User: What is the target, and where does the binder sit?

Expert: It is an A-kinase anchor protein 7-like phosphoesterase domain-containing protein from Brassicaceae, possibly just one domain of it. The 67-residue minibinder lays a strand between target strands and rests a helix on a neighbouring, largely hydrophobic surface. All structures and binding effects here are predictions from computer-generated interfaces, not measurements.

User: Here are the sequences.

Target: MGIDKSIFVSPSTFHLTVVMLKLGNKESVDAAQDILKSISSSVRHALDNRPVYIRLKGLDCMSGSLDKTRVLYAPVEEVGHEGRLLSACHVIIDAFVNAGFAGKDAKSRLKLLATVMNASYRKDKSKKMDTFDAREIHRAFGNKDWGEYLIREAHLSKRFWYDSIGYFHCCASLPFPHE

Starting binder: MAEDEEDDDFVTLFFVVVSPVSSRSSSDPDREARAREAAEIGAVIRKAIEDLLQKNAKRKDDSDRDE

This is the structural model for those sequences.
């Protein structure tokens, strides 16, 4: 099967990725923080100044086949299918692309999902297994409704640097509308 | 998603993410409380997977004994 506890993504880092940034120095990090704060009104406008909810449904593989899976994730859909979340994500991505901190294809590559297993996290490096068999998991949970959730805010975070509760180190945040 | 697609390397150290929460928003939870709510979602999914795998491993053992 190729499944052990080390390939599970820590629940404490549960998240949806909007855009990856290349920030090479303190000045770039400071600028990125300022950018995130500066787009608050544009993001709220894209969301119609109303809360946005998602549904997590199913488990699926990123690429390849279910018997040789590298990444297993929960697909995301917006409740109501208005496209407000995608529009808000595009505002964020465009701002960082315009600043030169993200690739020009970041918007077209956006796929909102929540990763739950990743073979690259495997601790036993001696086996060099970069896949696992997800067929049993997909058979059981490929259509499972995990629930409806509020998207409360966006974070600029440092990947692989963790706070006291196990979440990624948050450098700046942008609140989303909530009642 | 982009972090998981193979160019997942140590060069890309920063990202912008959104965190879902499991309940109707209370009237002003702090960031730590919100992170814990997101962690609960991940924990439910992981628990379901782990329980399935343990159950199926037990069933396979019983099947192997039933010649």
């Amino acid at each position: 099967m190729g499944i052990d506890k080390s390939i599970f993504v820590s629940p404490s880092t549960f998240h949806l990725t909007v855009v990856m940034l290349k920030l090479g120095n303190k000045e770039s990090v400071d600028a990125a923080q300022d950018i995130l704060k500066s787009i608050s009104s544009s993001v709220r406008h894209a969301l119609d100044n109303r809360p946005v909810y998602i549904r997590l449904k199913g488990l699926d593989c990123m690429s390849g086949s279910l018997d040789k899976t590298r990444v297993l994730y929960a697909p995301v859909e917006e409740v109501g299918h208005e496209g407000r979340l995608l529009s808000a994500c595009h505002v964020i991505i465009d701002a960082f692309v315009n600043a030169g901190f993200a690739g020009k294809d970041a918007k077209s590559r956006l796929k909102l999902l929540a990763t739950v297993m990743n073979a690259s996290y495997r601790k036993d490096k001696s086996k060099k297994m970069d896949t696992f068999d997800a067929r049993e998991i997909h058979r059981a949970f490929g259509n499972k409704d995990w629930g409806e959730y509020l998207i409360r805010e966006a974070h600029l975070s440092k990947r692989f640097w963790y706070d006291s509760i196990g979440y990624f180190h948050c450098c700046a945040s942008l609140p989303f509308p909530h009642e | 998603m982009a972090e998981d697609e193979e160019d997942d390397d140590f060069v890309t150290l920063f990202f912008v993410v959104v965190s879902p929460v499991s309940s109707r928003s209370s009237s002003d939870p702090d960031r730590e409380a919100r992170a814990r709510e997101a962690a609960e979602i991940g924990a439910v999914i992981r628990k379901a997977i782990e329980d399935l795998l343990q159950k199926n491993a037990k069933r396979k053992d019983d099947s192997d004994r039933d010649e």

The first trial is Asp8Pro + Val21Lys + Ser22Ala. Binder Val21 lies against target Leu150, while the other two only graze the target. What happens?

Expert: It ranks level with the start, which remains the running best. The pose shifts and Lys21 loses Leu150, but binder Val11 pairs its backbone with target Leu21, perhaps compensating.

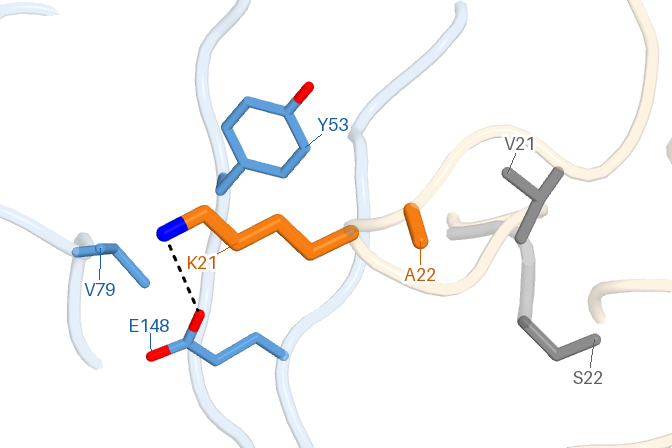
Val21Lys + Ser22Ala near target Tyr53 and Glu148, with the old binder overlaid on the new pose, old side chains gray, new ones orange and target residues blue. These views use one predicted model apiece and draw its polar contacts as dashes; the text counts only contacts that most of the models share.

User: What about Thr12Leu + Phe14Ile + Ser19Leu + Ala43Arg? In order, the old residues contact target Met20, Leu23 and Val29, Tyr167, and Pro11.

Expert: Predicted binding is about the same. The strand slides, bringing Leu12 to target Ile92 and Phe96, and Ile14 to target Leu16 and Ile151. One set of hydrophobic side chains apparently substitutes for another.

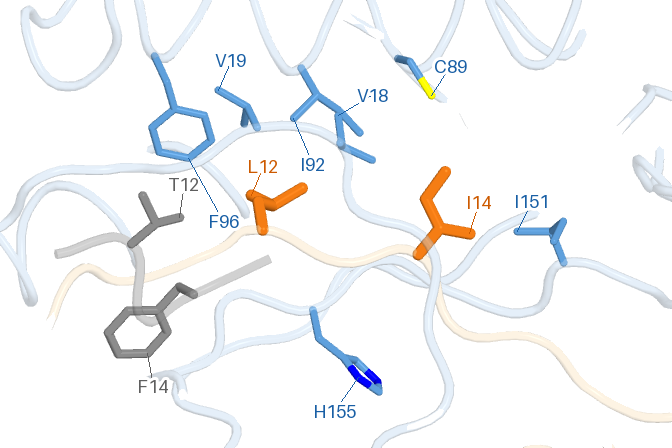
Phe14Ile + Thr12Leu near target Ile92, Phe96 and Ile151, with the old binder overlaid.

User: And Pro29Arg + Ala43Ser + Arg46Glu? Pro29 touches target Arg152, and the others lie by target Pro11.

Expert: The set is predicted to be harmless. Glu46 forms a salt bridge with target Lys5 and Arg29 loses Arg152, with no net benefit.

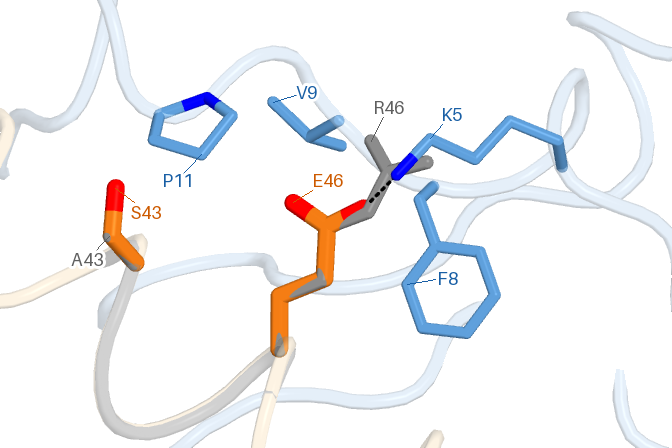
Arg46Glu + Ala43Ser beside target Lys5, Phe8 and Pro11.

User: How does Glu3Val + Asp4Ser + Leu13Lys + Asn56Asp fare? Glu3 and Leu13 engage target Arg159, Asp4 hydrogen-bonds to target Thr115 and Asn118, and Asn56 touches target Glu136.

Expert: The rank hardly moves. Position 3 loses its salt bridge and Ser4 lets go, so those polar contacts seem dispensable here. Lys13 keeps the backbone bond to Arg159.

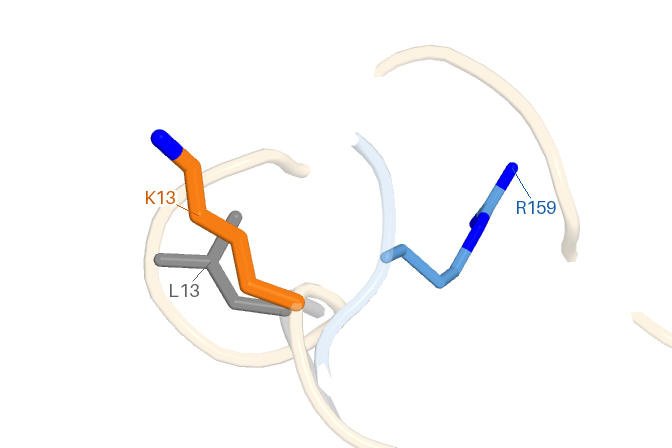
Leu13Lys beside target Arg159.

User: What of Thr12Tyr + Phe14Ile + Lys60Asp? Thr12 touches target Met20, Phe14 sits against target Leu23, Val29 and Cys171, and Lys60 has no lasting partner.

Expert: This ranks higher and becomes the running best. The strand slides two residues. Tyr12 takes over the phenylalanine's site, while Ile14 settles among target Val19, Leu21, Ile92, Phe96 and Leu156. An aromatic ring followed by a branched hydrophobic residue probably suits this register, though no mutation is isolated. Asp60 sits near the like-charged target Glu136.

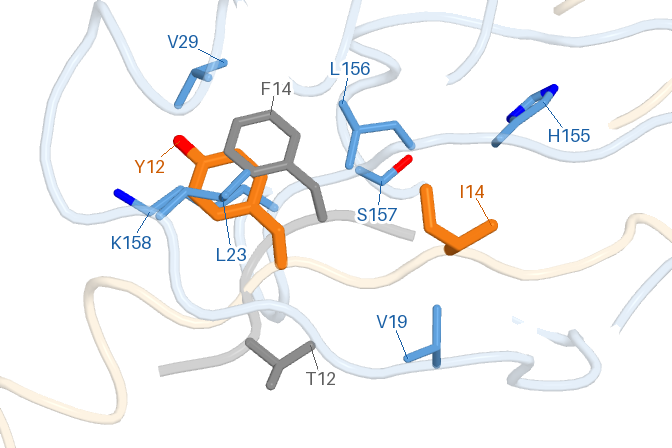
Phe14Ile + Thr12Tyr near target Val19, Leu23, Val29 and Leu156, with the old binder overlaid.

User: From there, Asp9Tyr + Leu13Tyr + Ser19Asp? Asp9 grazes target Lys158, Leu13 meets target Met20, Arg159 and Phe168, and Ser19 touches target Arg152.

Expert: Predicted binding is weaker, even though Tyr9 engages Lys158 and Asp19 forms a salt bridge with Arg152. Tyr13 loses Phe168 and binder Val18 loses target Leu16, so poorer strand packing may be responsible.

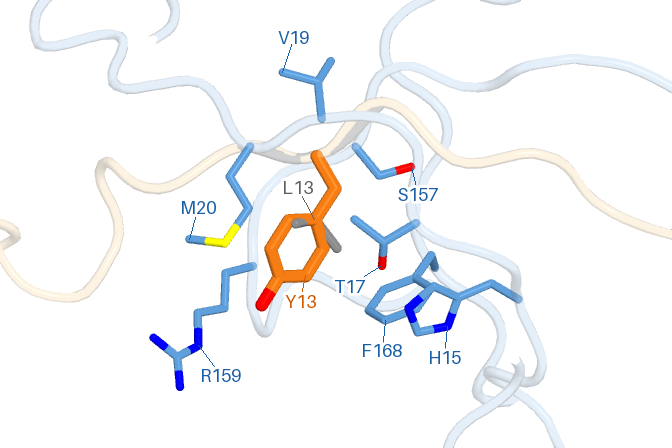
Leu13Tyr among target Met20, Arg159 and Phe168.

User: How about Ile14Leu + Val16Leu + Arg24Lys + Arg34Val? Ile14 contacts target Ile92 and Phe96, Val16 target Leu16 and Ile151, and Arg34 forms a salt bridge with target Glu153. Arg24 is free.

Expert: By the model, it is about as likely to bind. Both leucines keep the backbone pairing and similar hydrophobic neighbours, suggesting some latitude in shape. The salt bridge disappears without evident cost.

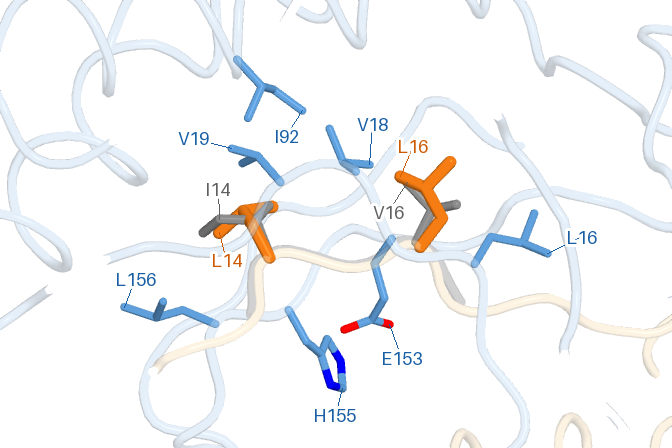
Ile14Leu + Val16Leu near target Leu16, Val19, Ile92 and Leu156.

User: And Phe10Tyr + Phe15Ser + Ala48Thr + Leu52Trp? Phe10 pairs with target Leu23, Phe15 touches target His15, Tyr167 and Phe168, and the other two flank target Phe141.

Expert: These are predicted to improve binding, giving a new running best. Tyr10 lies along target Met20, Leu21 and Lys22, and binder Asp9 gains a salt bridge to Lys22. Trp52 reaches target Glu136 while keeping Ile137, Ala140 and Phe141. Ser15 sheds packing but retains its backbone bond to target His155, and Thr48 keeps its partners. Broader aromatic coverage may help, but the four share the credit.

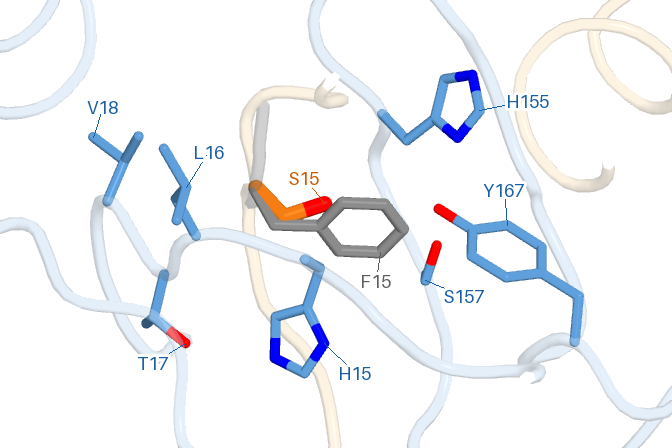
Phe15Ser near target His15, His155 and Tyr167.

User: What does Leu13Met + Glu32Asn + Thr48Lys do? Leu13 contacts target Met20 and Phe168, Glu32 target Ile165, and Thr48 target Phe141 and Trp146.

Expert: It makes little predicted difference. Met13 keeps both partners, plausibly because it is similarly hydrophobic. Lys48 loses Phe141 and approaches target Lys144 without an obvious penalty.

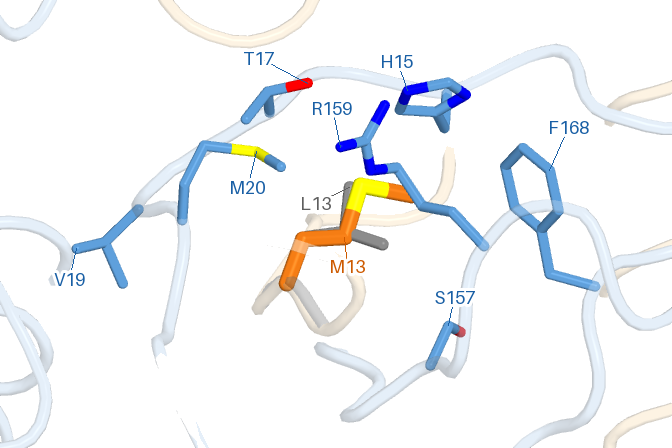
Leu13Met among target Met20, Arg159 and Phe168.

User: Then Ile14Gln + Val16Arg + Ser19Asp? Ile14 and Val16 occupy hydrophobic sites around target Phe96 and Ile151, and Ser19 pairs with target Leu150.

Expert: Predicted binding is far weaker. The pose shifts and all three positions lose their backbone pairing. Burying polar or charged groups in those oily sites is probably too costly.

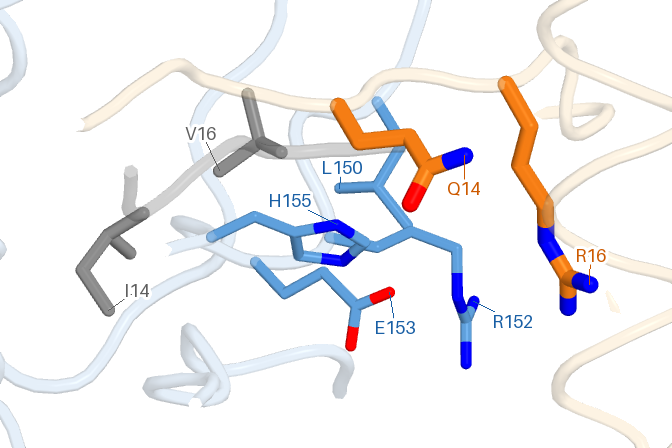
Ile14Gln + Val16Arg near target Leu150, Arg152, Glu153 and His155, with the old binder overlaid.

User: What about Leu13Gly + Ala43Arg + Leu53Pro? Leu13 rests on target Met20 and Phe168, Ala43 on target Pro11, and Leu53 on target Met1, Phe8 and Ile137.

Expert: It ranks much lower. Gly13 keeps only backbone pairing, and Pro53 only Met1. Glycine can loosen a strand and proline can break a helix, so either may contribute. Arg43 still touches Pro11 and was tolerated earlier.

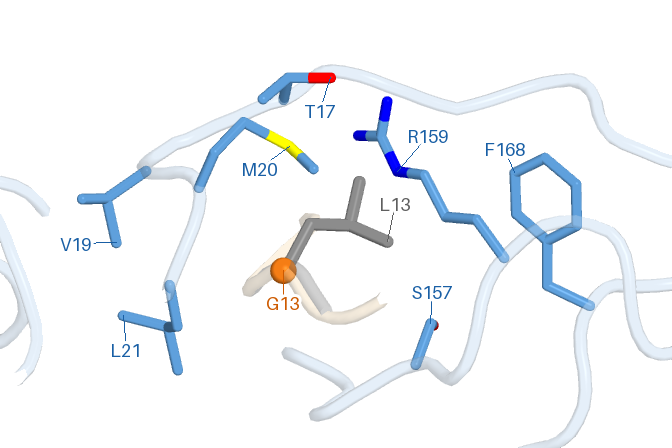
Leu13Gly near target Thr17, Met20 and Phe168.

User: And Val18Leu + Ala35Ile + Arg36Tyr + Leu53His? Val18 contacts target Phe14, Leu16, Ile54 and Tyr149, the middle pair meet target Tyr167 and Ile165, and Leu53 touches target Phe8 and Ile137.

Expert: The combination is predicted to be harmful. Leu18 and Ile35 reach more neighbours, but His53 trades its hydrophobic patch for target Ile3. That loss, or crowding by the larger residues, could explain it.

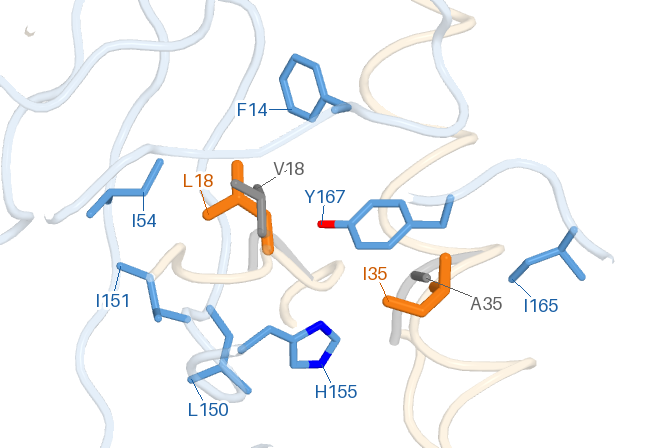
Val18Leu + Ala35Ile near target Phe14, Ile54, Ile165 and Tyr167.

User: How does Leu13Met + Arg31Gln + Ile45Trp do? Leu13 touches target Met20, Arg31 target Cys170, and Ile45 target Phe14, Val116 and Trp146.

Expert: It is less likely to bind, by the model. Gln31 adds a hydrogen bond to target Ser173, and Trp45 extends to target Leu56 and Ala74. Since Met13 was tolerated before, the bulky tryptophan is a suspect, though the contacts show no clear cause.

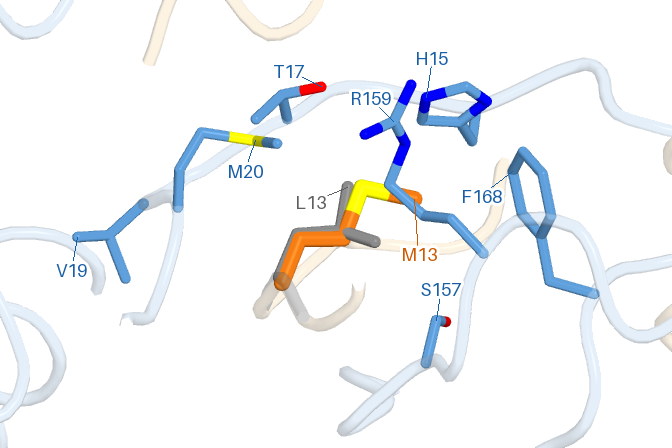
Leu13Met beside target His15, Met20 and Phe168.

User: What of Val18Leu + Ile41Met + Leu53Tyr? Val18 and Ile41 share target Phe14 and Tyr149, and Leu53 touches target Phe8.

Expert: These are predicted to impair binding severely. Leu18 loses Tyr149, Met41 loses Phe14, and Tyr53 loses Phe8. Hydrophobic character alone seems insufficient here without the matching shape.

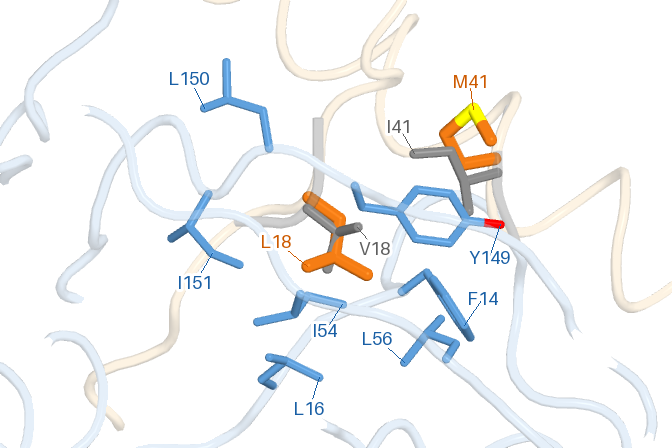
Val18Leu + Ile41Met near target Phe14, Leu16 and Tyr149.

User: And Ser15Pro + Ser19Leu + Arg24Ala + Arg34Ile? The serines pair with target His155 and Leu150, Arg24 hydrogen-bonds to target Tyr53, and Arg34 touches target Arg152 and Glu153.

Expert: This ranks lower. Ala24 loses its hydrogen bond. Pro15 keeps a backbone bond to His155, but nearby binder residues lose packing, perhaps because proline distorts the strand.

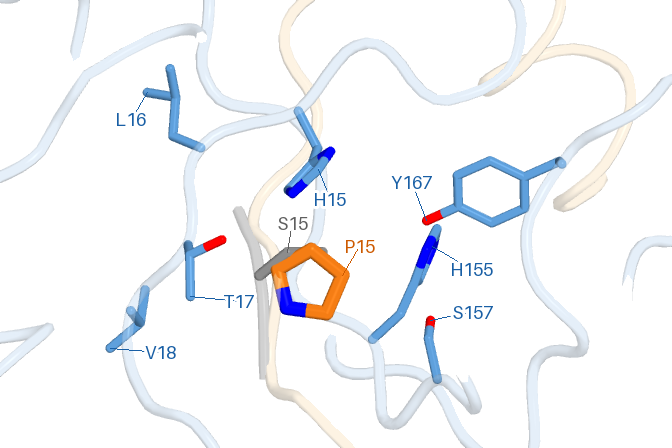
Ser15Pro near target His15, His155 and Ser157.

User: How about Met1Tyr + Asp7Glu + Arg46Glu? Met1 touches target Met62, Asp7 grazes target Arg159, and Arg46 lies on target Phe8 and Pro11.

Expert: Predicted binding is essentially unchanged. Tyr1 moves to target Thr17, Met20 and Arg109. Glu46 again pairs with target Lys5 without a net gain, possibly because water competes for that salt bridge.

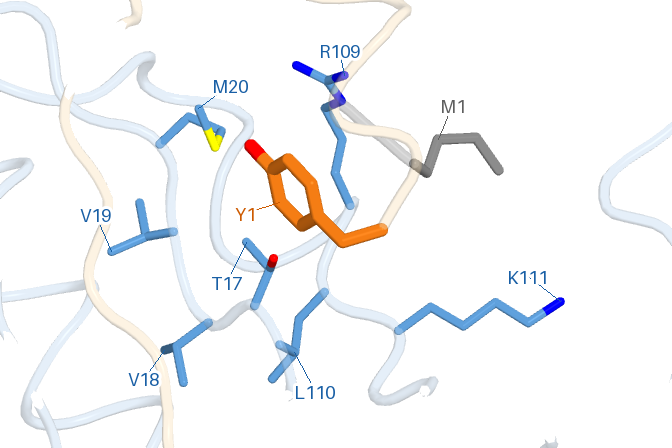
Met1Tyr near target Thr17, Met20 and Arg109.

User: What about Leu13Val + Ala43Val + Ile49Leu? Leu13 contacts target Met20 and Phe168, Ala43 target Pro11, and Ile49 target Phe8, Leu59, Ile137, Phe141 and Trp146.

Expert: They are predicted to be harmless. Val13 loses only Phe168, and the others keep their partners, so these conservative swaps apparently preserve enough packing.

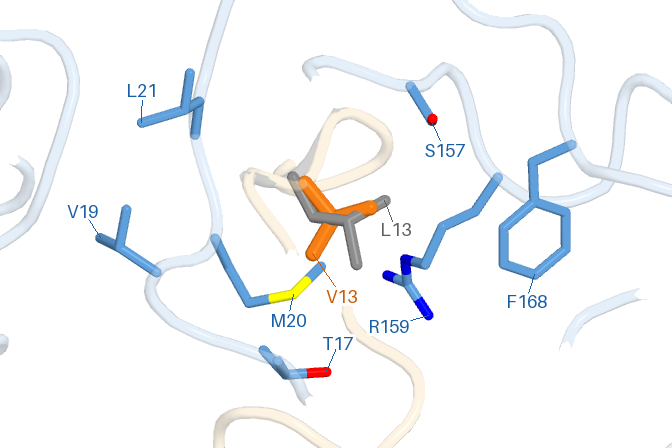
Leu13Val near target Thr17, Met20 and Phe168.

User: And Leu13Lys + Arg24Glu + Arg34Lys + Ile49Thr? Leu13 lies against target Arg159, Arg24 bonds to target Tyr53, Arg34 touches target Glu153, and Ile49 reaches target Phe8 and Leu59.

Expert: The design ranks far lower. Thr49 loses Phe8 and Leu59, Glu24 detaches, and Lys13 puts positive charge beside Arg159, despite a salt bridge from Lys34 to Glu153. Lys13 was tolerated in the original register, so any harm from it would depend on context. The smaller, more polar Thr49 is another plausible cause.

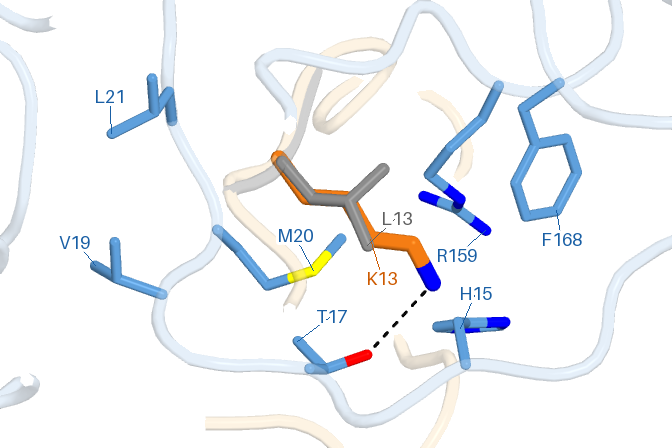
Leu13Lys among target His15, Thr17, Met20 and Arg159.

User: Which design is best overall?

Expert: The one carrying Thr12Tyr + Phe14Ile + Lys60Asp and Phe10Tyr + Phe15Ser + Ala48Thr + Leu52Trp. It ranks higher than the start, and its interface is modelled with confidence.

Final binder: MAEDEEDDDYVYLISVVVSPVSSRSSSDPDREARAREAAEIGAVIRKTIEDWLQKNAKRDDDSDRDE

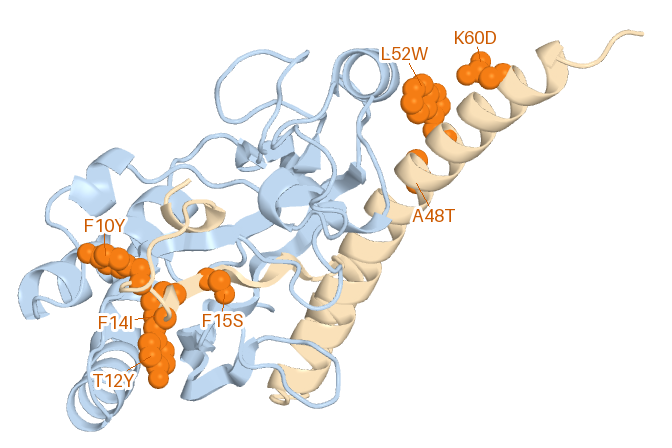
The whole final complex, with the target pale blue, the binder pale orange and side chains that differ from the start as orange spheres.

User: So what does this target want from a binder?

Expert: The predictions favor a strand paired with target strands on both sides. It carries an aromatic at binder position 12 against target Leu23 and Val29, and aliphatic residues at 14, facing target Ile92 and Phe96, and at 16, facing target Leu16 and Ile151. Binder position 13 accepts leucine, methionine or valine, and 18 does best with valine.

On the binder's helix, they favor isoleucine at 41 and 45, isoleucine or leucine at 49, and leucine at 53, covering target Phe8, Phe14, Ile137 and Trp146. Tyr10, Ser15 and Trp52 belong to the best binder, though their separate contributions are unknown.

Mutations mostly came in groups that leave individual blame uncertain, but the predictions argue against polar residues at binder positions 14, 16 and 49, glycine or proline in the strand, extra bulk at 18 or 45, and replacing Leu53. Added salt bridges offer no dependable predicted gain.